# Varying a minibinder against a DUF3794 protein

The target was a DUF3794 domain-containing protein from Erysipelotrichaceae.

Target sequence: MLDCTELVTHCHKVYDANTRQNKIVTKLIENVSWFREERCVQSDKQISTADIVKVRIPLTKRDNVPQIAKGDILIHGKVEIEGLTLGELRKEYPDSMEVQSVTYNIHSNSYSRHIRCSGI

Starting binder sequence: SPKLSKEELDEVLIKLVQILTFFGFGQRKKFQKNYNNIKKRLKSEMNPELDKLFDEVMEVVNSTDPDDVEEEKYEEFKKIIDKILNILQKRKNQ

Backbone model:
């Protein structure tokens, strides 16, 4: 079973000097592992849920490292967006996450080098 | 005792990366299945150094809540996996 065969669309804001407005830039990232964990916390007969998304991006070449930052949106799958804000992306693509943490494991063994992301 | 081919060692190296992923995702059943498979594939390639490292992996796993894999535990796990990867990669190149 290949666990890193999924696609992710990385979305982030970039300032466009021509329009003097932010625009959303997207880039497709291939060979990704995506795991959505639905957590149910039961306390005193109350149940609350929170989805946590964990993403792992293997790095086969160091000079082609995706630049993912806190606040960016990762959408599960290949999607093309037009004219949406980041907030609108979350509503349009519920199988997505806002990056809350990102770690670049780039100095480890060549087989294990990766980016590790988590978010909601 | 059968010696693993370069291709068979490559498969083990890939599976070691997979258990790092499964551990980090808290997928304990997938981790355990692949951990056992790795040890079975290694067979006679095992030695006291590797046995100790694989035991250290299980010590971290057994002390980690799969529903809350803390960064410290992930880093500890990753360091042990990197040691195993380095040993096996060195053997592949001999």
């Amino acid at each position: 079973m290949l666990d890193c065969t999924e696609l992710v669309t990385h979305c982030h804001k970039v300032y466009d000097a021509n329009t003097r407005q932010n625009k959303i830039v997207t880039k497709l990232i291939e060979n990704v592992s995506w795991f959505r964990e639905e957590r149910c916390v039961q306390s005193d007969k109350q149940i609350s849920t929170a989805d946590i998304v964990k993403v792992r991006i293997p790095l086969t070449k160091r000079d082609n490292v995706p630049q993912i930052a806190k606040g960016d949106i990762l959408i599960h799958g290949k999607v093309e967006i037009e004219g949406l804000t980041l907030g609108e992306l979350r509503k349009e693509y519920p199988d997505s996450m806002e990056v809350q943490s990102v770690t670049y494991n780039i100095h480890s063994n060549s087989y294990s080098r990766h980016i590790r992301c988590s978010g909601i | 005792s059968p010696k693993l081919s370069k291709e068979e060692l490559d498969e083990v190296l890939i599976k070691l990366v997979q258990i790092l992923t499964f551990f980090g995702f808290g997928q304990r059943k997938k981790f355990q299945k692949n951990y056992n498979n790795i040890k079975k594939r290694l067979k006679s390639e095992m030695n006291p150094e590797l046995d100790k490292l694989f035991d250290e992996v299980m010590e971290v796993v057994n002390s980690t809540d799969p529903d809350d894999v803390e960064e410290e535990k992930y880093e500890e796990f990753k360091k042990i996996i990197d040691k195993i990867l380095n040993i096996l990669q060195k053997r592949k190149n001999q």

All structures and effects on binding described here came from computation rather than experiment.

## 1. L13Y

With L13Y in helix 1 of the binder, the design ranked far lower than the starting sequence, which remained the parent. Leucine had rested against target Y111, whereas the variant could not be placed reliably on the target. A larger, more rigid ring may have been hard to fit beside Y111.

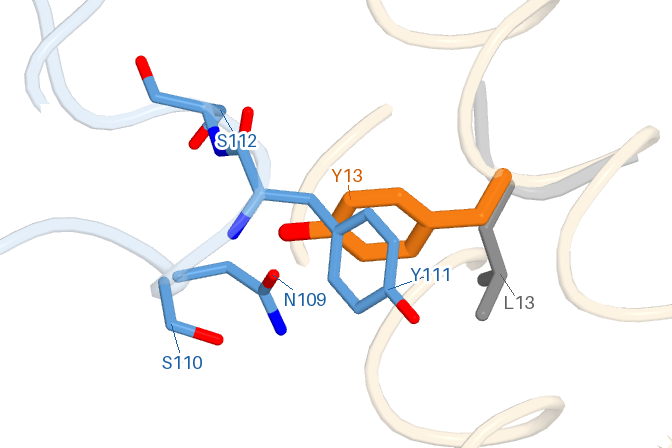
L13Y laid onto the parent pose, with the old side chain gray, the new one orange and target N109, S110, Y111 and S112 blue. These views use one predicted model apiece and draw its polar contacts as dashes; the description keeps to bonds found in a majority of the models.

## 2. N86H

The predicted effect of N86H, in helix 4, was strongly negative. The asparagine had hydrogen-bonded to target N109, and no dependable binding pose emerged with histidine. Histidine can also form hydrogen bonds, but its ring perhaps could not reproduce the geometry of the smaller amide.

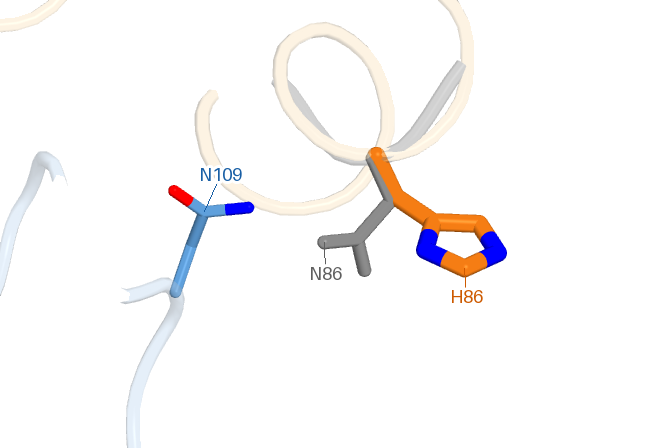
N86H superimposed on the parent pose beside target N109.

## 3. L13I

The L13I design was predicted to bind much more weakly. Its position on the target was uncertain, leaving the fate of the contact with target Y111 unknown. Isoleucine matches leucine in size but branches closer to the backbone, so this result and L13Y together suggested that shape mattered here.

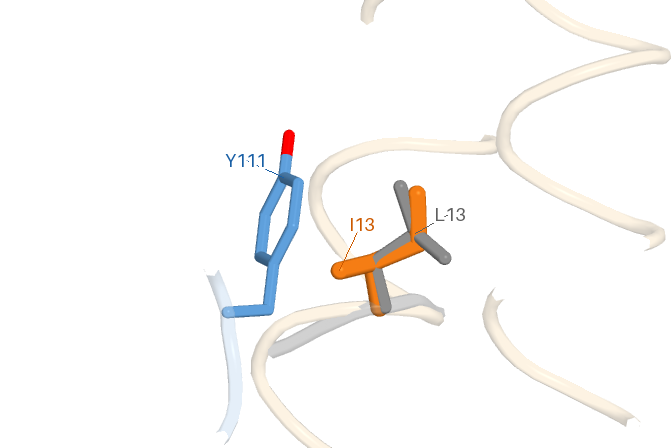
L13I overlaid on the parent pose next to target Y111.

## 4. D82L and Q89M

Together, D82L and Q89M in helix 4 were predicted to destabilize the complex severely. Binder D82 had touched target S108 and hydrogen-bonded to S112, while binder Q89 had hydrogen-bonded to target N109 and S110 and leaned on Y111. The variant gave no trustworthy pose. Hydrophobic side chains probably suited this polar loop poorly, although the design could not separate the two mutations.

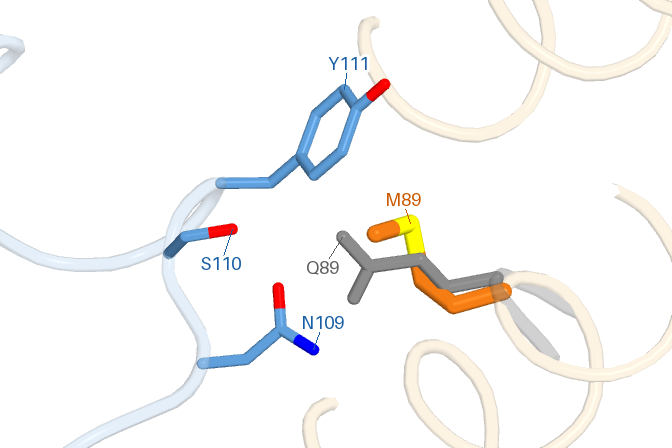
Q89M laid onto the parent pose, with target N109, S110 and Y111.

## 5. F25D

F25D, in helix 1, left the ranking about unchanged and was not kept. Phenylalanine had covered target strand residues S33, F35, K54, V55 and R56. Aspartate retained contact with F35 and K54 and had a backbone hydrogen bond to K54. Elsewhere, binder Q18 reached target L2, and binder Y74 hydrogen-bonded to target R56. These gains, perhaps aided by a negative charge near basic residues, may have offset the loss of the ring.

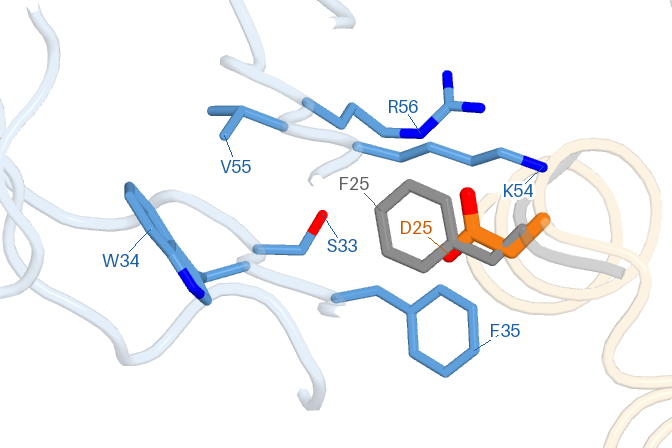
F25D among target S33, W34, F35, K54, V55 and R56.

## 6. D10N

The helix 1 mutation D10N was predicted to impair binding greatly. Aspartate had formed a hydrogen bond with target Y111, and the variant had no convincing placement. Since asparagine is nearly the same size, the charged carboxylate, a stronger hydrogen-bond acceptor, may have been what counted.

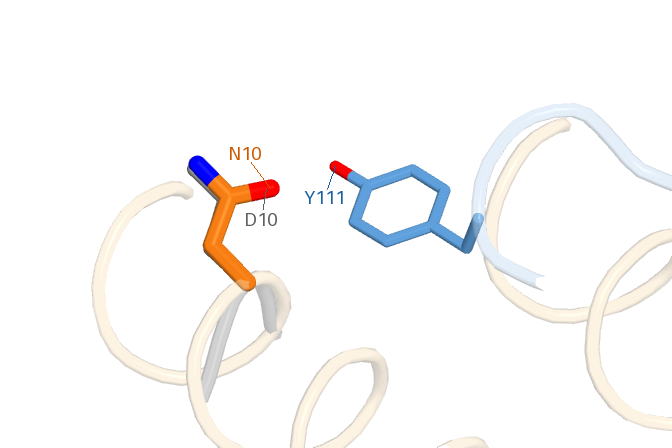
D10N superimposed on the parent pose near target Y111.

## 7. D82L

On its own, D82L ranked far lower than the parent sequence. Leucine could not supply the aspartate's hydrogen bond to target S112, a plausible cause, though the modelled complex was too uncertain to confirm it. D82L was thus enough for a loss like that in design 4, while the effect of Q89M remained unknown.

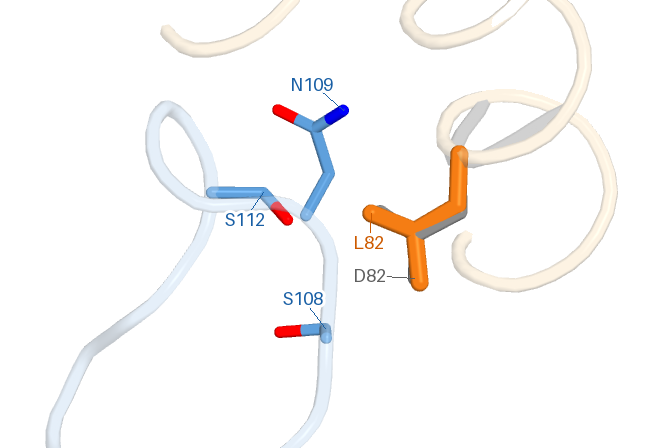
D82L overlaid on the parent pose, with target S108, N109 and S112.

## 8. K78L

K78L, in helix 4, was predicted to improve binding, and this design became the parent sequence. Both lysine and leucine lay against target N105, but binder D82 now gained a hydrogen bond to the backbone of target N109. Leucine may have provided the same packing without confining a flexible, charged side chain, letting the helix settle against the loop.

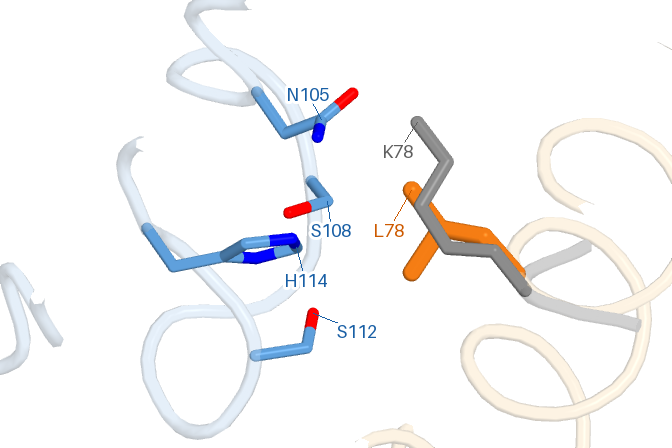
K78L with target N105, S108, S112 and H114.

## 9. F25Q

Introducing F25Q had a strongly negative predicted effect. The ring had contacted target S33, F35, K54 and R56 in the parent sequence, and with glutamine no reliable pose was found. Lost aromatic packing alone could not explain this, because aspartate had been tolerated in the earlier parent.

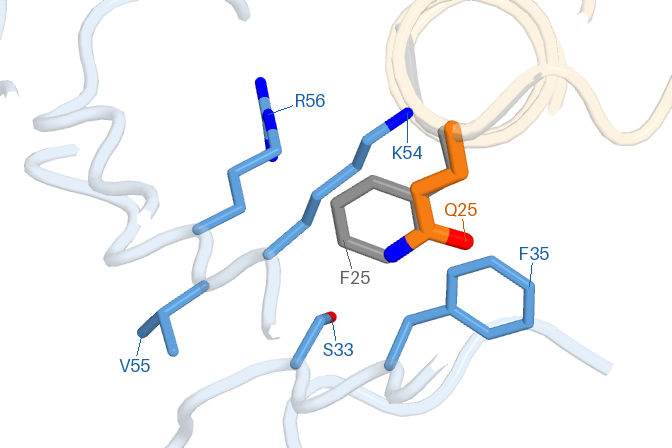
F25Q laid onto the parent pose among target S33, F35, K54, V55 and R56.

## 10. E75Q

The design carrying E75Q in helix 4 ranked higher and took over as the parent sequence. Glutamate had only grazed target N105, whereas glutamine formed a hydrogen bond with it. A neutral amide can donate as well as accept hydrogen bonds and sheds water more easily, which likely made it a better partner.

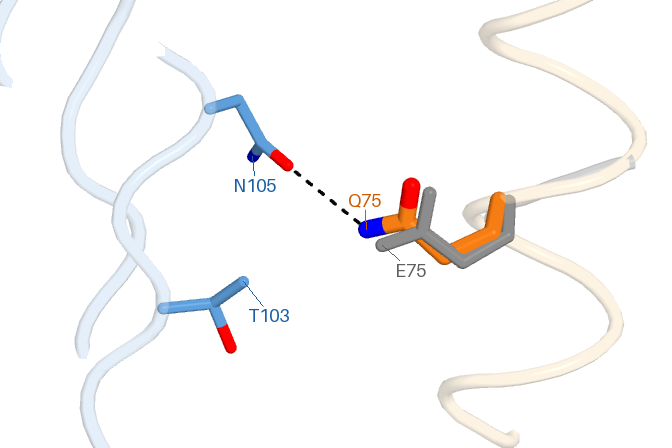
E75Q beside target T103 and N105.

## 11. F25M

With F25M, the binder was predicted to bind more weakly. Phenylalanine had spanned target S33, F35, K54 and R56, with a backbone hydrogen bond to K54, but methionine touched only F35. Binder D67 also no longer sat close to the like-charged target E37, yet any relief was insufficient. Methionine apparently gave up the ring's coverage without the compensating contacts seen with aspartate.

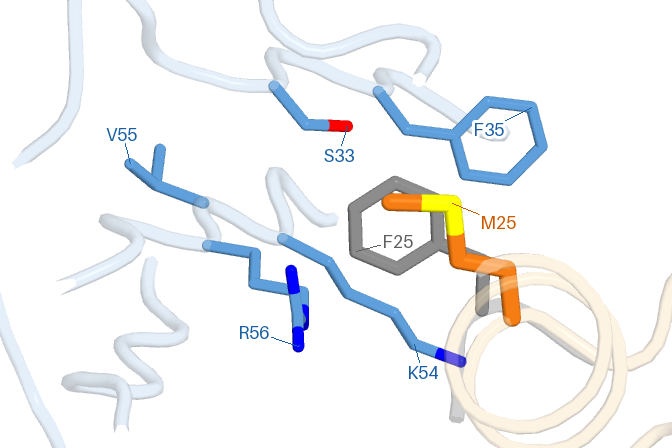
F25M with target S33, F35, K54, V55 and R56.

## 12. I14M and L78Y

Pairing I14M in helix 1 with L78Y in helix 4 was predicted to destabilize the complex. Isoleucine had packed against target M1 and L2, while methionine merely brushed Y111. Tyrosine kept the contact with target N105, extended to S108, S112 and H114, and hydrogen-bonded to S108 and the N105 backbone. Binder L85 gained contact with target S112, but binder D82 lost its packing against target N109. The added contacts did not yield a better design, and neither mutation could be blamed alone.

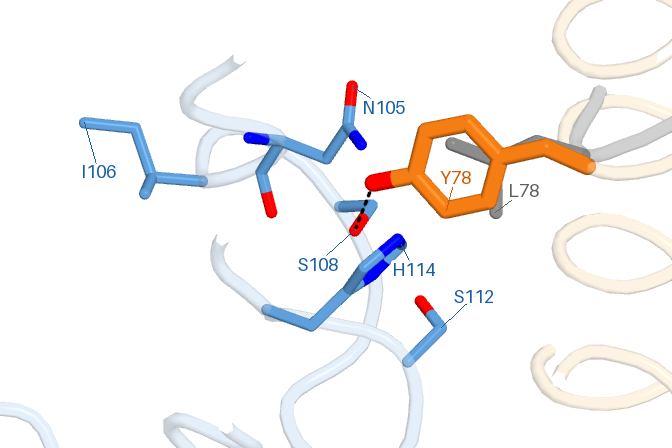
L78Y among target N105, I106, S108, S112 and H114.

## 13. Q89W

Q89W ranked lower than the parent sequence. Tryptophan still lay against target Y111 but lacked the glutamine's hydrogen bonds to N109 and S110, and binder D82 again lost its packing against target N109. This position seemed to need polar bonding as well as surface contact.

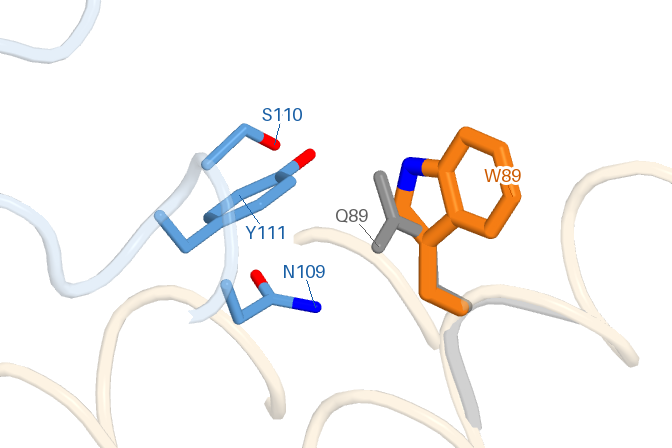
Q89W next to target N109, S110 and Y111.

## 14. V17A and D67H

Combining V17A in helix 1 with D67H in a binder loop was predicted to stabilize the complex, and both entered the parent sequence. Alanine preserved valine's contact with target Y111. Histidine gave up a backbone hydrogen bond to target R39, but replaced the aspartate's like-charge approach to target E37 with a hydrogen bond.

Nearby, binder I14 traded target L2 for Y111, binder L20 reached target S112, and binder L78 reached target H114, while binder T21 stopped packing against target R56. Relief of repulsion, closer seating around the smaller alanine, or both could have been responsible, as neither mutation was tried alone.

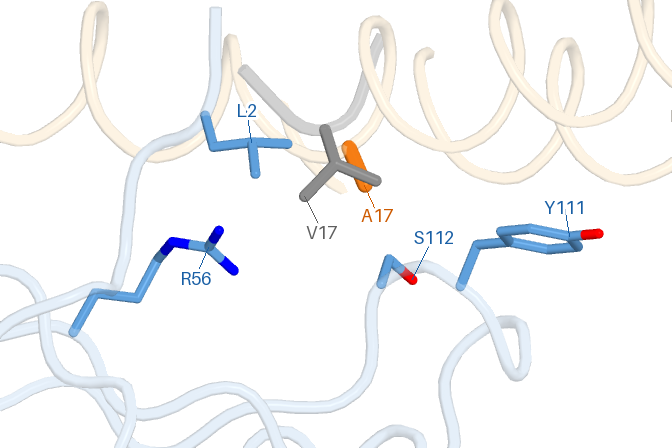
V17A with target L2, R56, Y111 and S112.

## 15. Q75N

Q75N was predicted to impair binding. Asparagine, one methylene shorter, lost the hydrogen bond to target N105 and hardly reached that residue. Binder L78 also lost contact with target H114, although binder T21 regained its packing against target R56. Taken with E75Q, this suggested that the position needed both an amide and sufficient length.

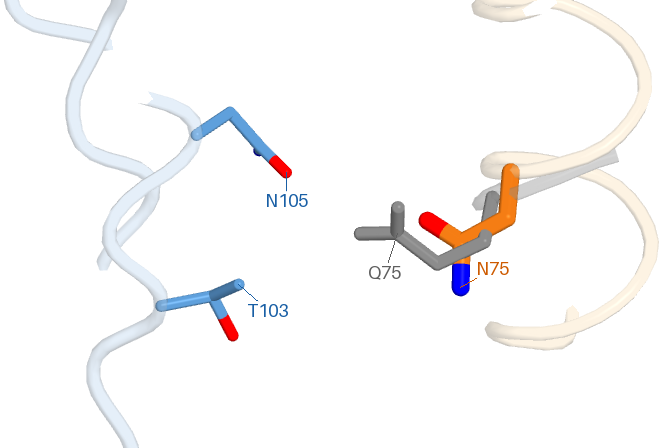
Q75N near target T103 and N105.

## 16. D51E

The predicted effect of D51E, in helix 3, was essentially neutral, and the parent sequence was retained. Neither aspartate nor glutamate made a lasting contact with the target, which probably explained the indifference to this conservative mutation.

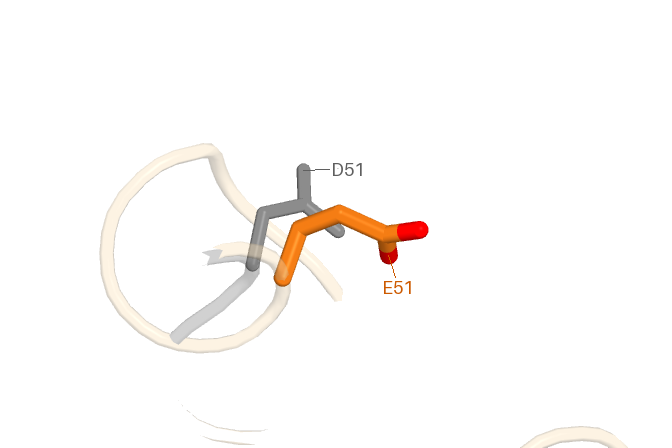
D51E, with no target residue close enough to be drawn.

## What the predictions favored

The best sequence was design 14, which carried V17A, D67H, E75Q and K78L. It ranked far higher than the start, and its interface was modelled with confidence.

Final binder sequence: SPKLSKEELDEVLIKLAQILTFFGFGQRKKFQKNYNNIKKRLKSEMNPELDKLFDEVMEVVNSTDPHDVEEEKYQEFLKIIDKILNILQKRKNQ

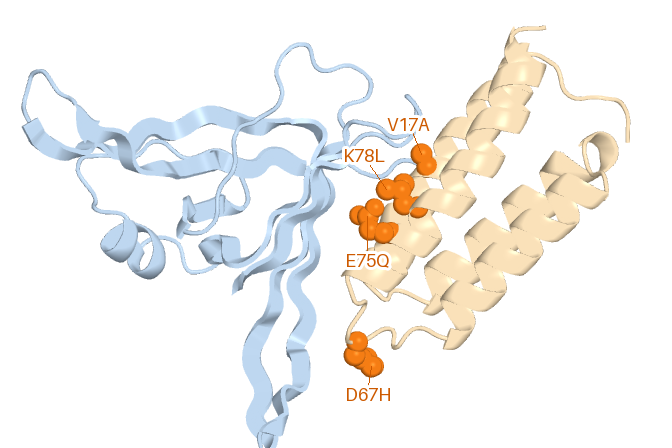
The final complex, with the target pale blue, the binder pale orange and the side chains that differ from the start as orange spheres.

Binder helices 1 and 4 carried most of the modelled interface, converging on the target loop from S108 to S112. Around target Y111, the predictions favored a carboxylate at binder position 10 and leucine at 13, with binder I14, A17 and L85 adding nonpolar contact. The loop's polar groups were best served by hydrogen bonds from binder D82, N86 and Q89.

Along the target's strands, the predictions favored glutamine at binder position 75 and leucine at 78, both facing target N105. Binder H67 opposite target E37 was favored in combination with A17. Phenylalanine at binder position 25 covered the patch around target F35 and K54, and only aspartate matched it among the replacements tried. Binder E71 formed a salt bridge with target R116, and binder Y74 engaged target H114 and R116, but neither was varied.

The predictions argued against reshaping binder L13, neutralizing D10, replacing the loop's hydrogen-bond partners with hydrophobic or bulky side chains, shortening Q75, or placing glutamine or methionine at position 25. Overall, they favored well-fitted packing around target Y111 and polar side chains with the reach and geometry to meet their partners.